# Fitting a nanobody to a greasy, charge-lined site on an ArsR-type domain

This site poses a mixed chemical problem: hydrophobic side chains on helices and loops lie among glutamates, lysines and an arginine. A binder has to cover the nonpolar surface without stranding the charges beside it. The target is an HTH arsR-type domain-containing protein from the Microgenomates group, possibly just one domain of it, and the binder is a 126-residue nanobody.

Target sequence: MSFFLKILSEENRLRLLKELSKKENCVCDLVKSTKLSQSLISHHIADLKDFGLIKGREVGPRTYYSLTRKGQKVVQILGEVEV

Starting nanobody: QVQLVESGGGLVQAGGSLRLSCAVSGRVSDDFVFGWFRQAPGKEREFVAGILPIYGITYVADSAKGRFTISRDNAKNSVYLQMDSLKPEDTALYYCAARSIESDGPLYRPSAYDYWGQGTQVTVSS

The predicted pose of the binder on its target:
């Protein structure tokens, strides 16, 4: 993976965290707000969940994601750098 | 108890490249945050780049964006700062620093970091 592609991948993870800090989102919401592919978003969501930064709430066939307390802290640490 | 030892500094011509290394030892948890800071004579310590390794998140200050890259080698327990397209204004003493994710304060604030290296000098000649 090239240097720019690696940076963009990590930047996308930050973008997803910032969207989740605004409101609870399903993957479909995140596709619309970020314009990233569903498969890319699902990959990052799995990682963020394994890291303990987000949690899922099952509503029928959909899962809605929100930040955990640790996830809120990560966004707080990073938010003042990009706002 | 965390110890940080920087290396890789030196004298380089403008436009050149250097790679700084920070060897990390001691009781390091997976959720530590690492940063590179720099301090030129007569100036305050300035944030350069940060990494949250377990989460795969990096950030580079605007002054270095597109030129510097921070990374981590988990196997060697080291943090790196790749510096390309160096300019004379990059001349400074470069510090590696570490903090817990639970520490208060933003990524760029030196007081948020609990552990510091002794620094490595980077000098960029025109």
């Amino acid at each position: 993976m090239s240097f720019f592609l690696k940076i963009l991948s990590e930047e996308n993870r930050l973008r997803l965290l910032k969207e989740l800090s605004k409101k609870e989102n399903c993957v479909c919401d995140l596709v619309k707000s970020t314009k990233l592919s569903q498969s890319l978003i699902s990959h990052h969501i799995a990682d963020l969940k394994d890291f303990g930064l987000i949690k899922g709430r099952e509503v029928g066939p959909r899962t809605y994601y929100s930040l955990t307390r640790k996830g809120q802290k990560v966004v707080q640490i990073l938010g003042e750098v990009e706002v | 108890q965390v110890q940080l030892v920087e290396s890789g500094g030196g004298l380089v011509q403008a436009g050149g490249s250097l790679r700084l290394s920070c060897a990390v030892s001691g009781r390091v948890s997976d959720d530590f945050v690492f940063g590179w800071f720099r301090q030129a004579p007569g100036k305050e310590r300035e944030f350069v780049a940060g990494i949250l390794p377990i989460y795969g998140i990096t950030y580079v200050a605007d002054s270095a964006k597109g030129r510097f890259t921070i990374s981590r080698d988990n196997a060697k327990n080291s943090v790196y700062l790749q510096m390309d397209s160096l300019k004379p204004e990059d001349t400074a003493l470069y510090y590696c620093a570490a903090r817990s994710i639970e520490s208060d304060g933003p990524l760029y604030r030196p007081s948020a970091y609990d552990y510091w290296g002794q620094g490595t000098q980077v000098t960029v000649s025109s």

All structures and binding effects here are inferred by computation, and none is observed experimentally. Numbering runs sequentially along each chain and follows no antibody scheme. Mutations are always in the nanobody, and each candidate is compared with the working design, the best so far.

## 1. G56K and P106K

Together, G56K and P106K are expected to enhance affinity. In CDR2, G56 only grazes target E10 and R13, whereas K56 lies against F51 and has a backbone hydrogen bond with R13. In CDR3, P106 rests on target E80, while K106 hydrogen-bonds to the backbone of Q76.

Lysine offers both a nonpolar stem and a hydrogen-bonding tip, which may suit this mixed surface. Neither mutation can take the credit alone, and both enter the working design.

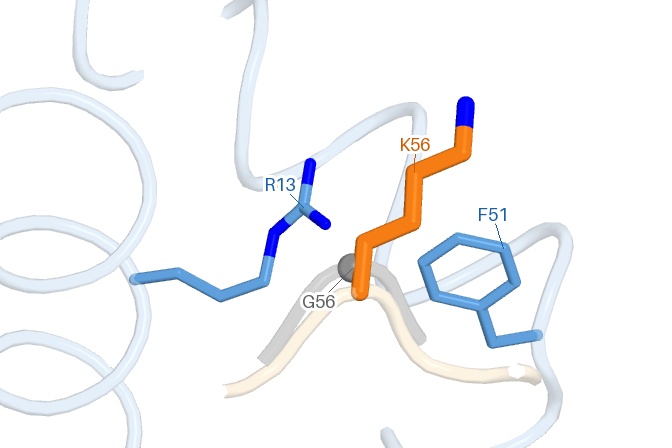
G56K beside target R13 and F51, with the old side chain in gray, the new one in orange and target residues in blue. Each close-up shows one of several predicted models, with close polar atoms joined by dashes; the text goes by what most predictions agree on, which may be fewer bonds.

## 2. I54A

I54A in CDR2 is also expected to enhance affinity. Isoleucine and alanine both just brush target F51, so the contacts do not explain the gain. Perhaps the smaller residue lets the loop settle more easily. A54 is kept.

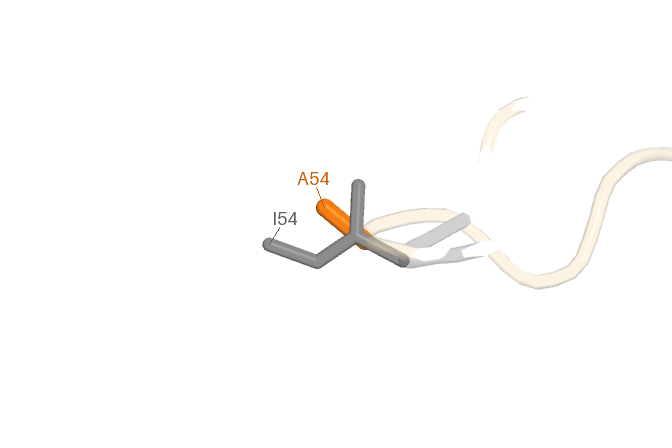
I54A, with no target residue near enough to draw.

## 3. Y55F

With Y55F, expected affinity is about the same. Either ring at this CDR2 position sits against target F51, L53, K70 and V74, which suggests that the ring matters more than the hydroxyl. The working design keeps Y55.

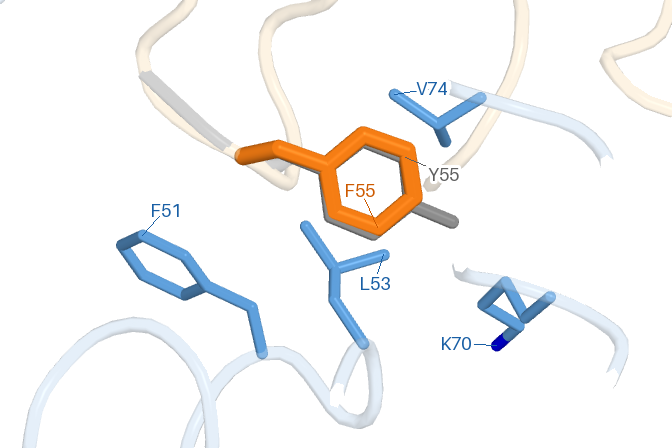
Y55F among target F51, L53, K70 and V74.

## 4. Y108I

The CDR3 mutation Y108I is expected to enhance affinity. Tyrosine lies against target E80 and hydrogen-bonds to it, while isoleucine keeps only the packing. Elsewhere, binder T58 gains packing on target E10, and binder R99 comes near the like-charged target K73.

Losing a hydrogen bond and approaching a like charge would not normally help, so a compact aliphatic side chain may simply fit better here. I108 is carried forward.

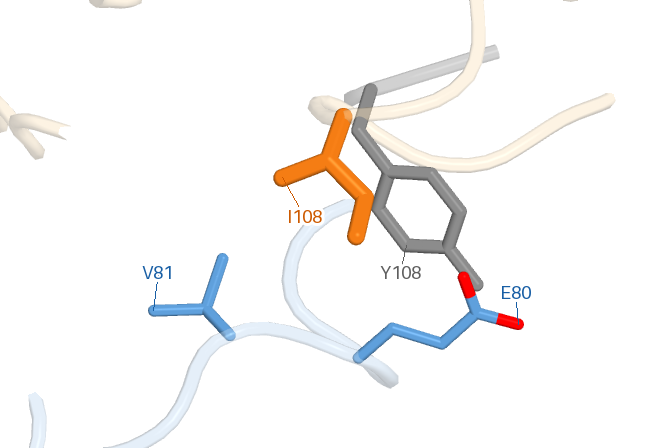
Y108I next to target E80 and V81.

## 5. Y55F

Tried with I108 in place, Y55F again leaves expected affinity essentially unchanged. The ring keeps the same target partners, although this model lacks the backbone hydrogen bond to target R13 and the contact between binder I101 and target I77. The hydroxyl still looks dispensable, but removing it offers no advantage, so Y55 stays.

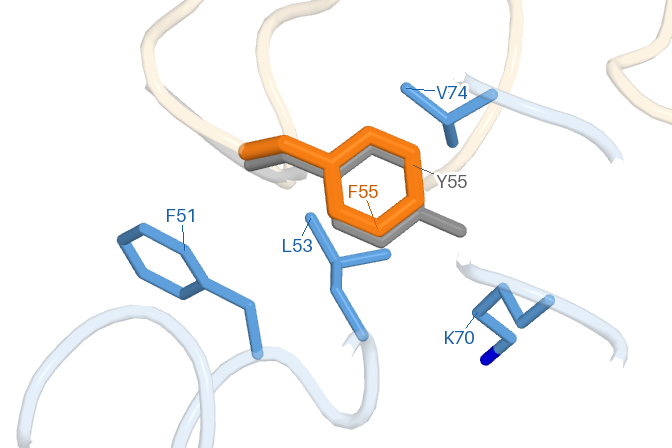
Y55F with target F51, L53, K70 and V74 around it.

## 6. D31E

D31E in CDR1 is expected to make little difference to affinity. Aspartate has no consistent target contact, while the longer glutamate reaches K70 and forms a salt bridge. An exposed ion pair often barely repays the cost of displacing water, which may apply here. The mutation is not adopted.

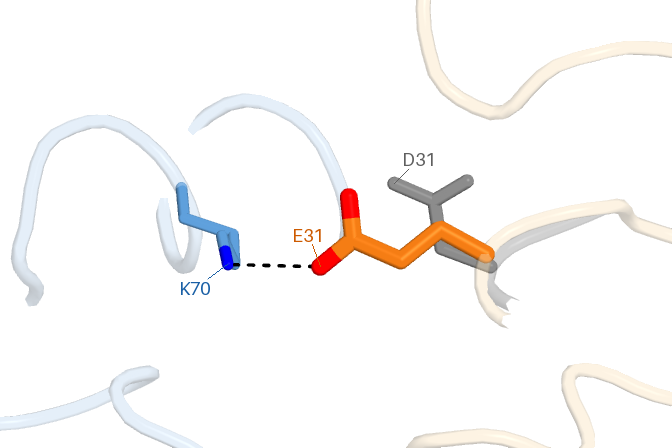
D31E and target K70.

## 7. L52M and Y55N

Combining L52M and Y55N is expected to reduce affinity sharply. In the working design, CDR2 residue L52 rests on target V74, and Y55 covers F51, L53, K70 and V74. The candidate cannot be placed reliably on the target, so its contacts are unknown.

Replacing a broad ring with a small polar amide is a plausible cause, but the flexible methionine could also contribute. Both mutations are dropped.

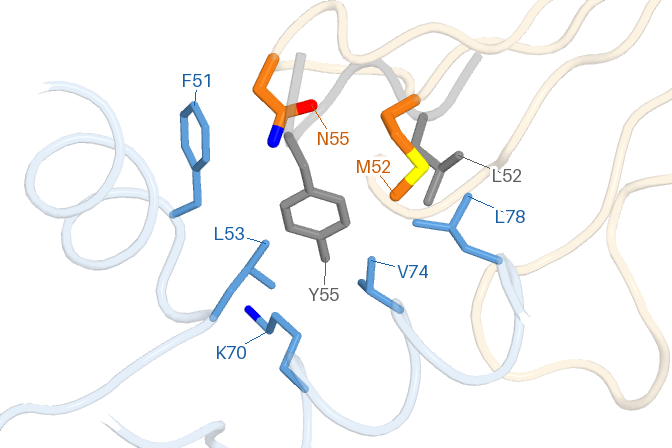
Y55N and L52M laid onto the earlier design's pose, with target F51, L53, K70, V74 and L78.

## 8. Y59E

A large reduction in affinity is expected from Y59E in CDR2. Glutamate still touches target V81, as tyrosine does, while binder K106 loses contact with target G79. Those changes alone hardly explain so large an effect. A likely reason is that a carboxylate replaces an aromatic ring beside a hydrophobic residue, in a stretch that also carries the acidic E80 and E82. Y59 is retained.

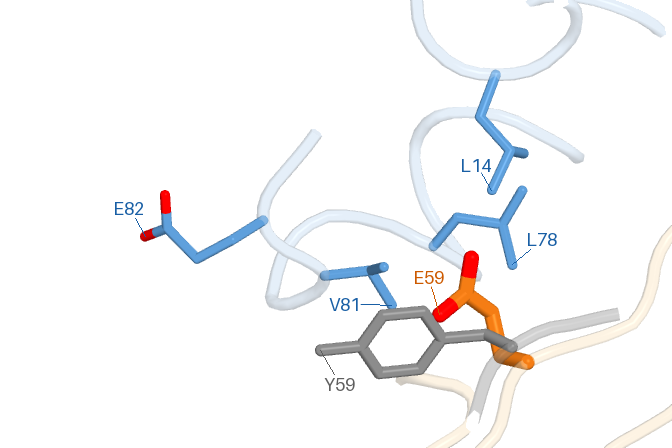
Y59E with target L14, L78, V81 and E82.

## 9. S111E

S111E is expected to be roughly neutral for affinity. Neither residue at this CDR3 position makes lasting contact with the target, so the added charge probably just faces solvent. The working design is unchanged.

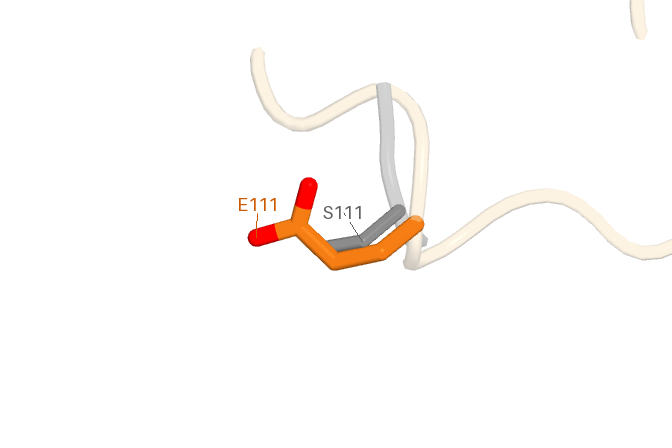
S111E, with no target residue within drawing range.

## 10. I101L

Expected affinity holds about level with I101L. In CDR3, isoleucine leans on target I77, and leucine extends that contact to K70 and K73. The position seems to accept either aliphatic shape, and touching more residues brings no predicted benefit. I101 stays.

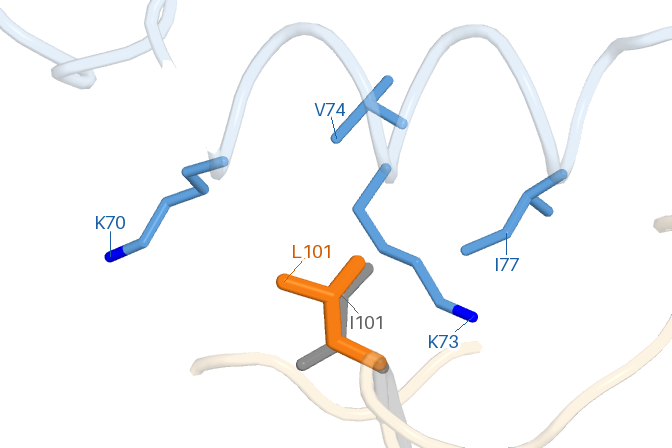
I101L near target K70, K73, V74 and I77.

## 11. K106H

For K106H, no real change in affinity is expected. Both residues lie along target G79 and E80, and histidine adds a hydrogen bond to E80. Since histidine is mostly uncharged at neutral pH, that bond may just offset the loss of lysine's attraction to this acidic loop. K106 remains.

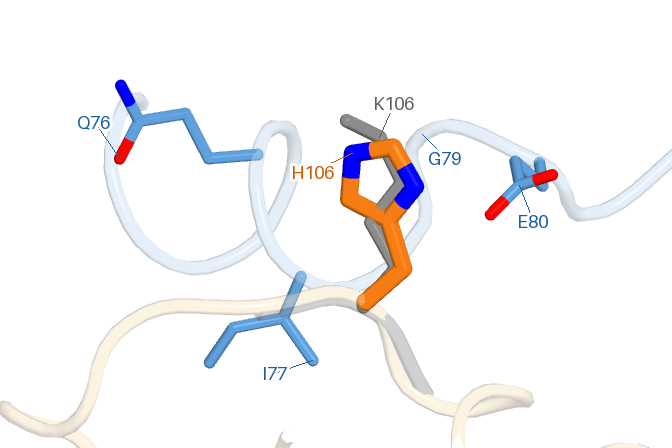
K106H alongside target Q76, I77, G79 and E80.

## 12. R109S

R109S in CDR3 is expected to reduce affinity. Arginine forms a salt bridge with target E80, whereas the short, neutral serine makes no sustained target contact. This ion pair appears to matter more than the one gained with D31E, perhaps because neighboring CDR3 residues also close in around E80. The working design keeps R109.

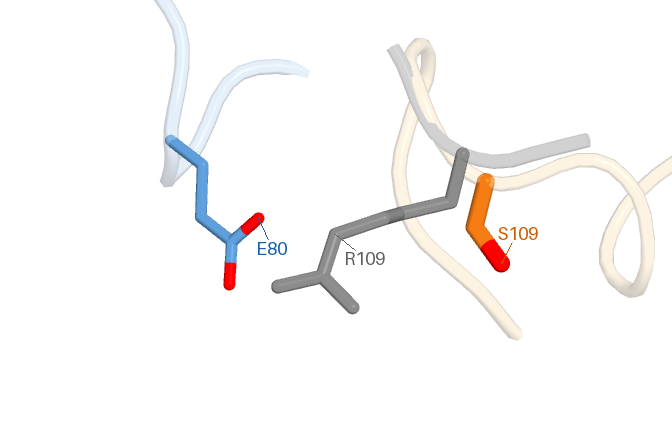
R109S and target E80.

## 13. T58S

T58S is expected to leave affinity much as it is. Serine preserves this CDR2 position's hydrogen bond to target E10 but loses threonine's packing against it. The methyl group therefore seems to contribute little. T58 stays.

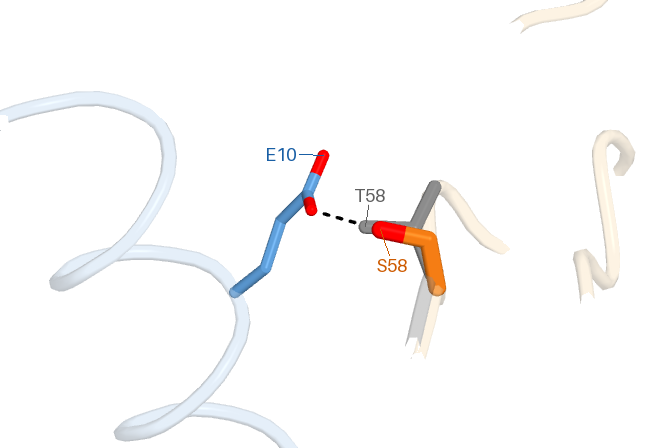
T58S beside target E10.

## 14. G105Q and R109S

G105Q with R109S is expected to reduce affinity greatly. The salt bridge to target E80 disappears again, and Q105, like glycine, only skims target I77. Other CDR3 contacts shift: binder E102 replaces S103 in a backbone hydrogen bond with target K73, and binder R99 moves away from K73. Binder K106 trades contact with target G79 for a hydrogen bond to the Q76 backbone, while binder L107 reaches target L78.

The predicted loss exceeds that of R109S alone, suggesting that glycine helps the loop hold its shape, though G105Q is not tested by itself. Neither mutation is kept.

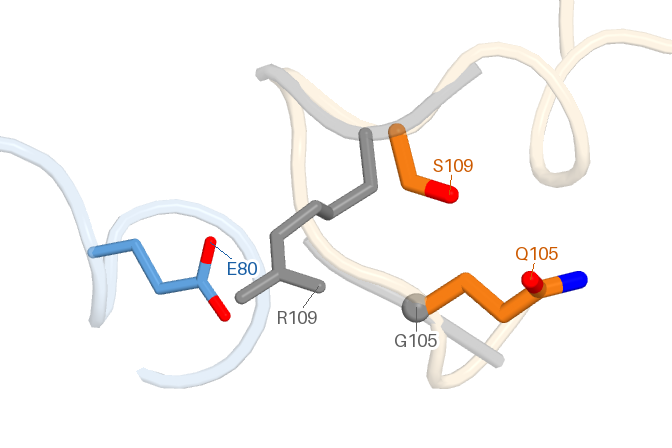
G105Q and R109S, shown with target E80.

## 15. L52I

L52I is expected to enhance affinity. Leucine presses on target V74, while isoleucine only lightly touches V74 and I77, so closer contact does not explain the result. Branching nearer the backbone may steady CDR2 or relieve crowding. I52 joins the working design.

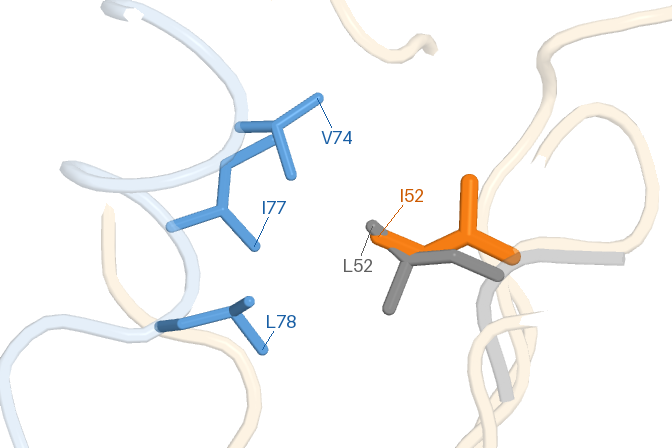
L52I facing target V74, I77 and L78.

## 16. I108Y

Restoring tyrosine with I108Y is expected to reduce affinity substantially. I108 lies against target E80, but the tyrosine sits on V81 instead and does not recover its earlier hydrogen bond. Binder L107 gains contact with target L78, while binder I57 loses target L14 and binder R99 withdraws from target K73 and I77.

The larger ring may disturb the seating of both loops, consistent with candidate 4. I108 stays.

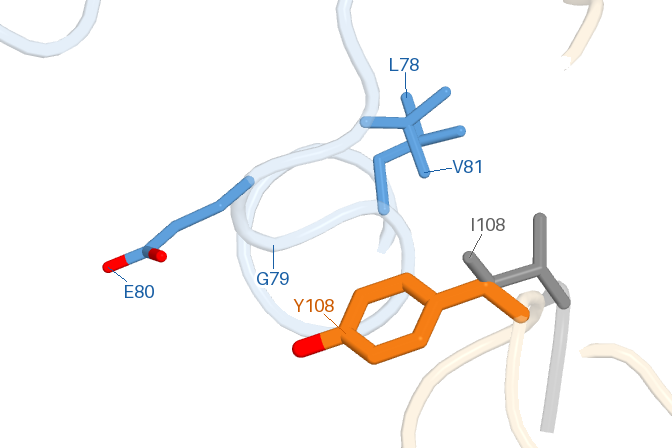
I108Y with target L78, G79, E80 and V81.

## The resulting design and what the target wants

Candidate 15 is the best overall, carrying L52I, I54A, G56K, P106K and Y108I. Its interface is modelled with confidence, and it is expected to have much higher affinity than the starting nanobody.

Final nanobody: QVQLVESGGGLVQAGGSLRLSCAVSGRVSDDFVFGWFRQAPGKEREFVAGIIPAYKITYVADSAKGRFTISRDNAKNSVYLQMDSLKPEDTALYYCAARSIESDGKLIRPSAYDYWGQGTQVTVSS

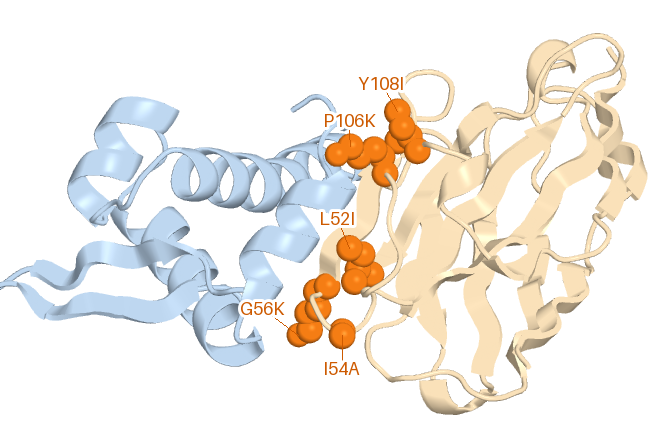
The whole final complex, with the target in pale blue, the binder in pale orange and side chains that differ from the start as orange spheres.

In CDR2, the predictions favor an aromatic ring at 55, either tyrosine or phenylalanine, over target F51, L53, K70 and V74. They also favor tyrosine over glutamate at 59, against target V81, along with isoleucine at 52 and a small residue at 54. Threonine or serine at 58 can hydrogen-bond to target E10. Binder I57, never varied, covers target L14 and L78.

In CDR3, they favor isoleucine or leucine at 101 on target I77, which binder L107 also holds through packing and a backbone hydrogen bond. Around target E80, they favor isoleucine at 108, arginine at 109 and lysine or histidine at 106. The lysines at 56 and 106 earn their predicted gain only as a pair.

The changes to avoid, by these predictions, are an acid at 59, tyrosine at 108, the L52M and Y55N combination, and serine at 109, especially alongside G105Q. Extra contacts at the edge, such as the salt bridge from binder position 31, are not expected to enhance affinity on their own.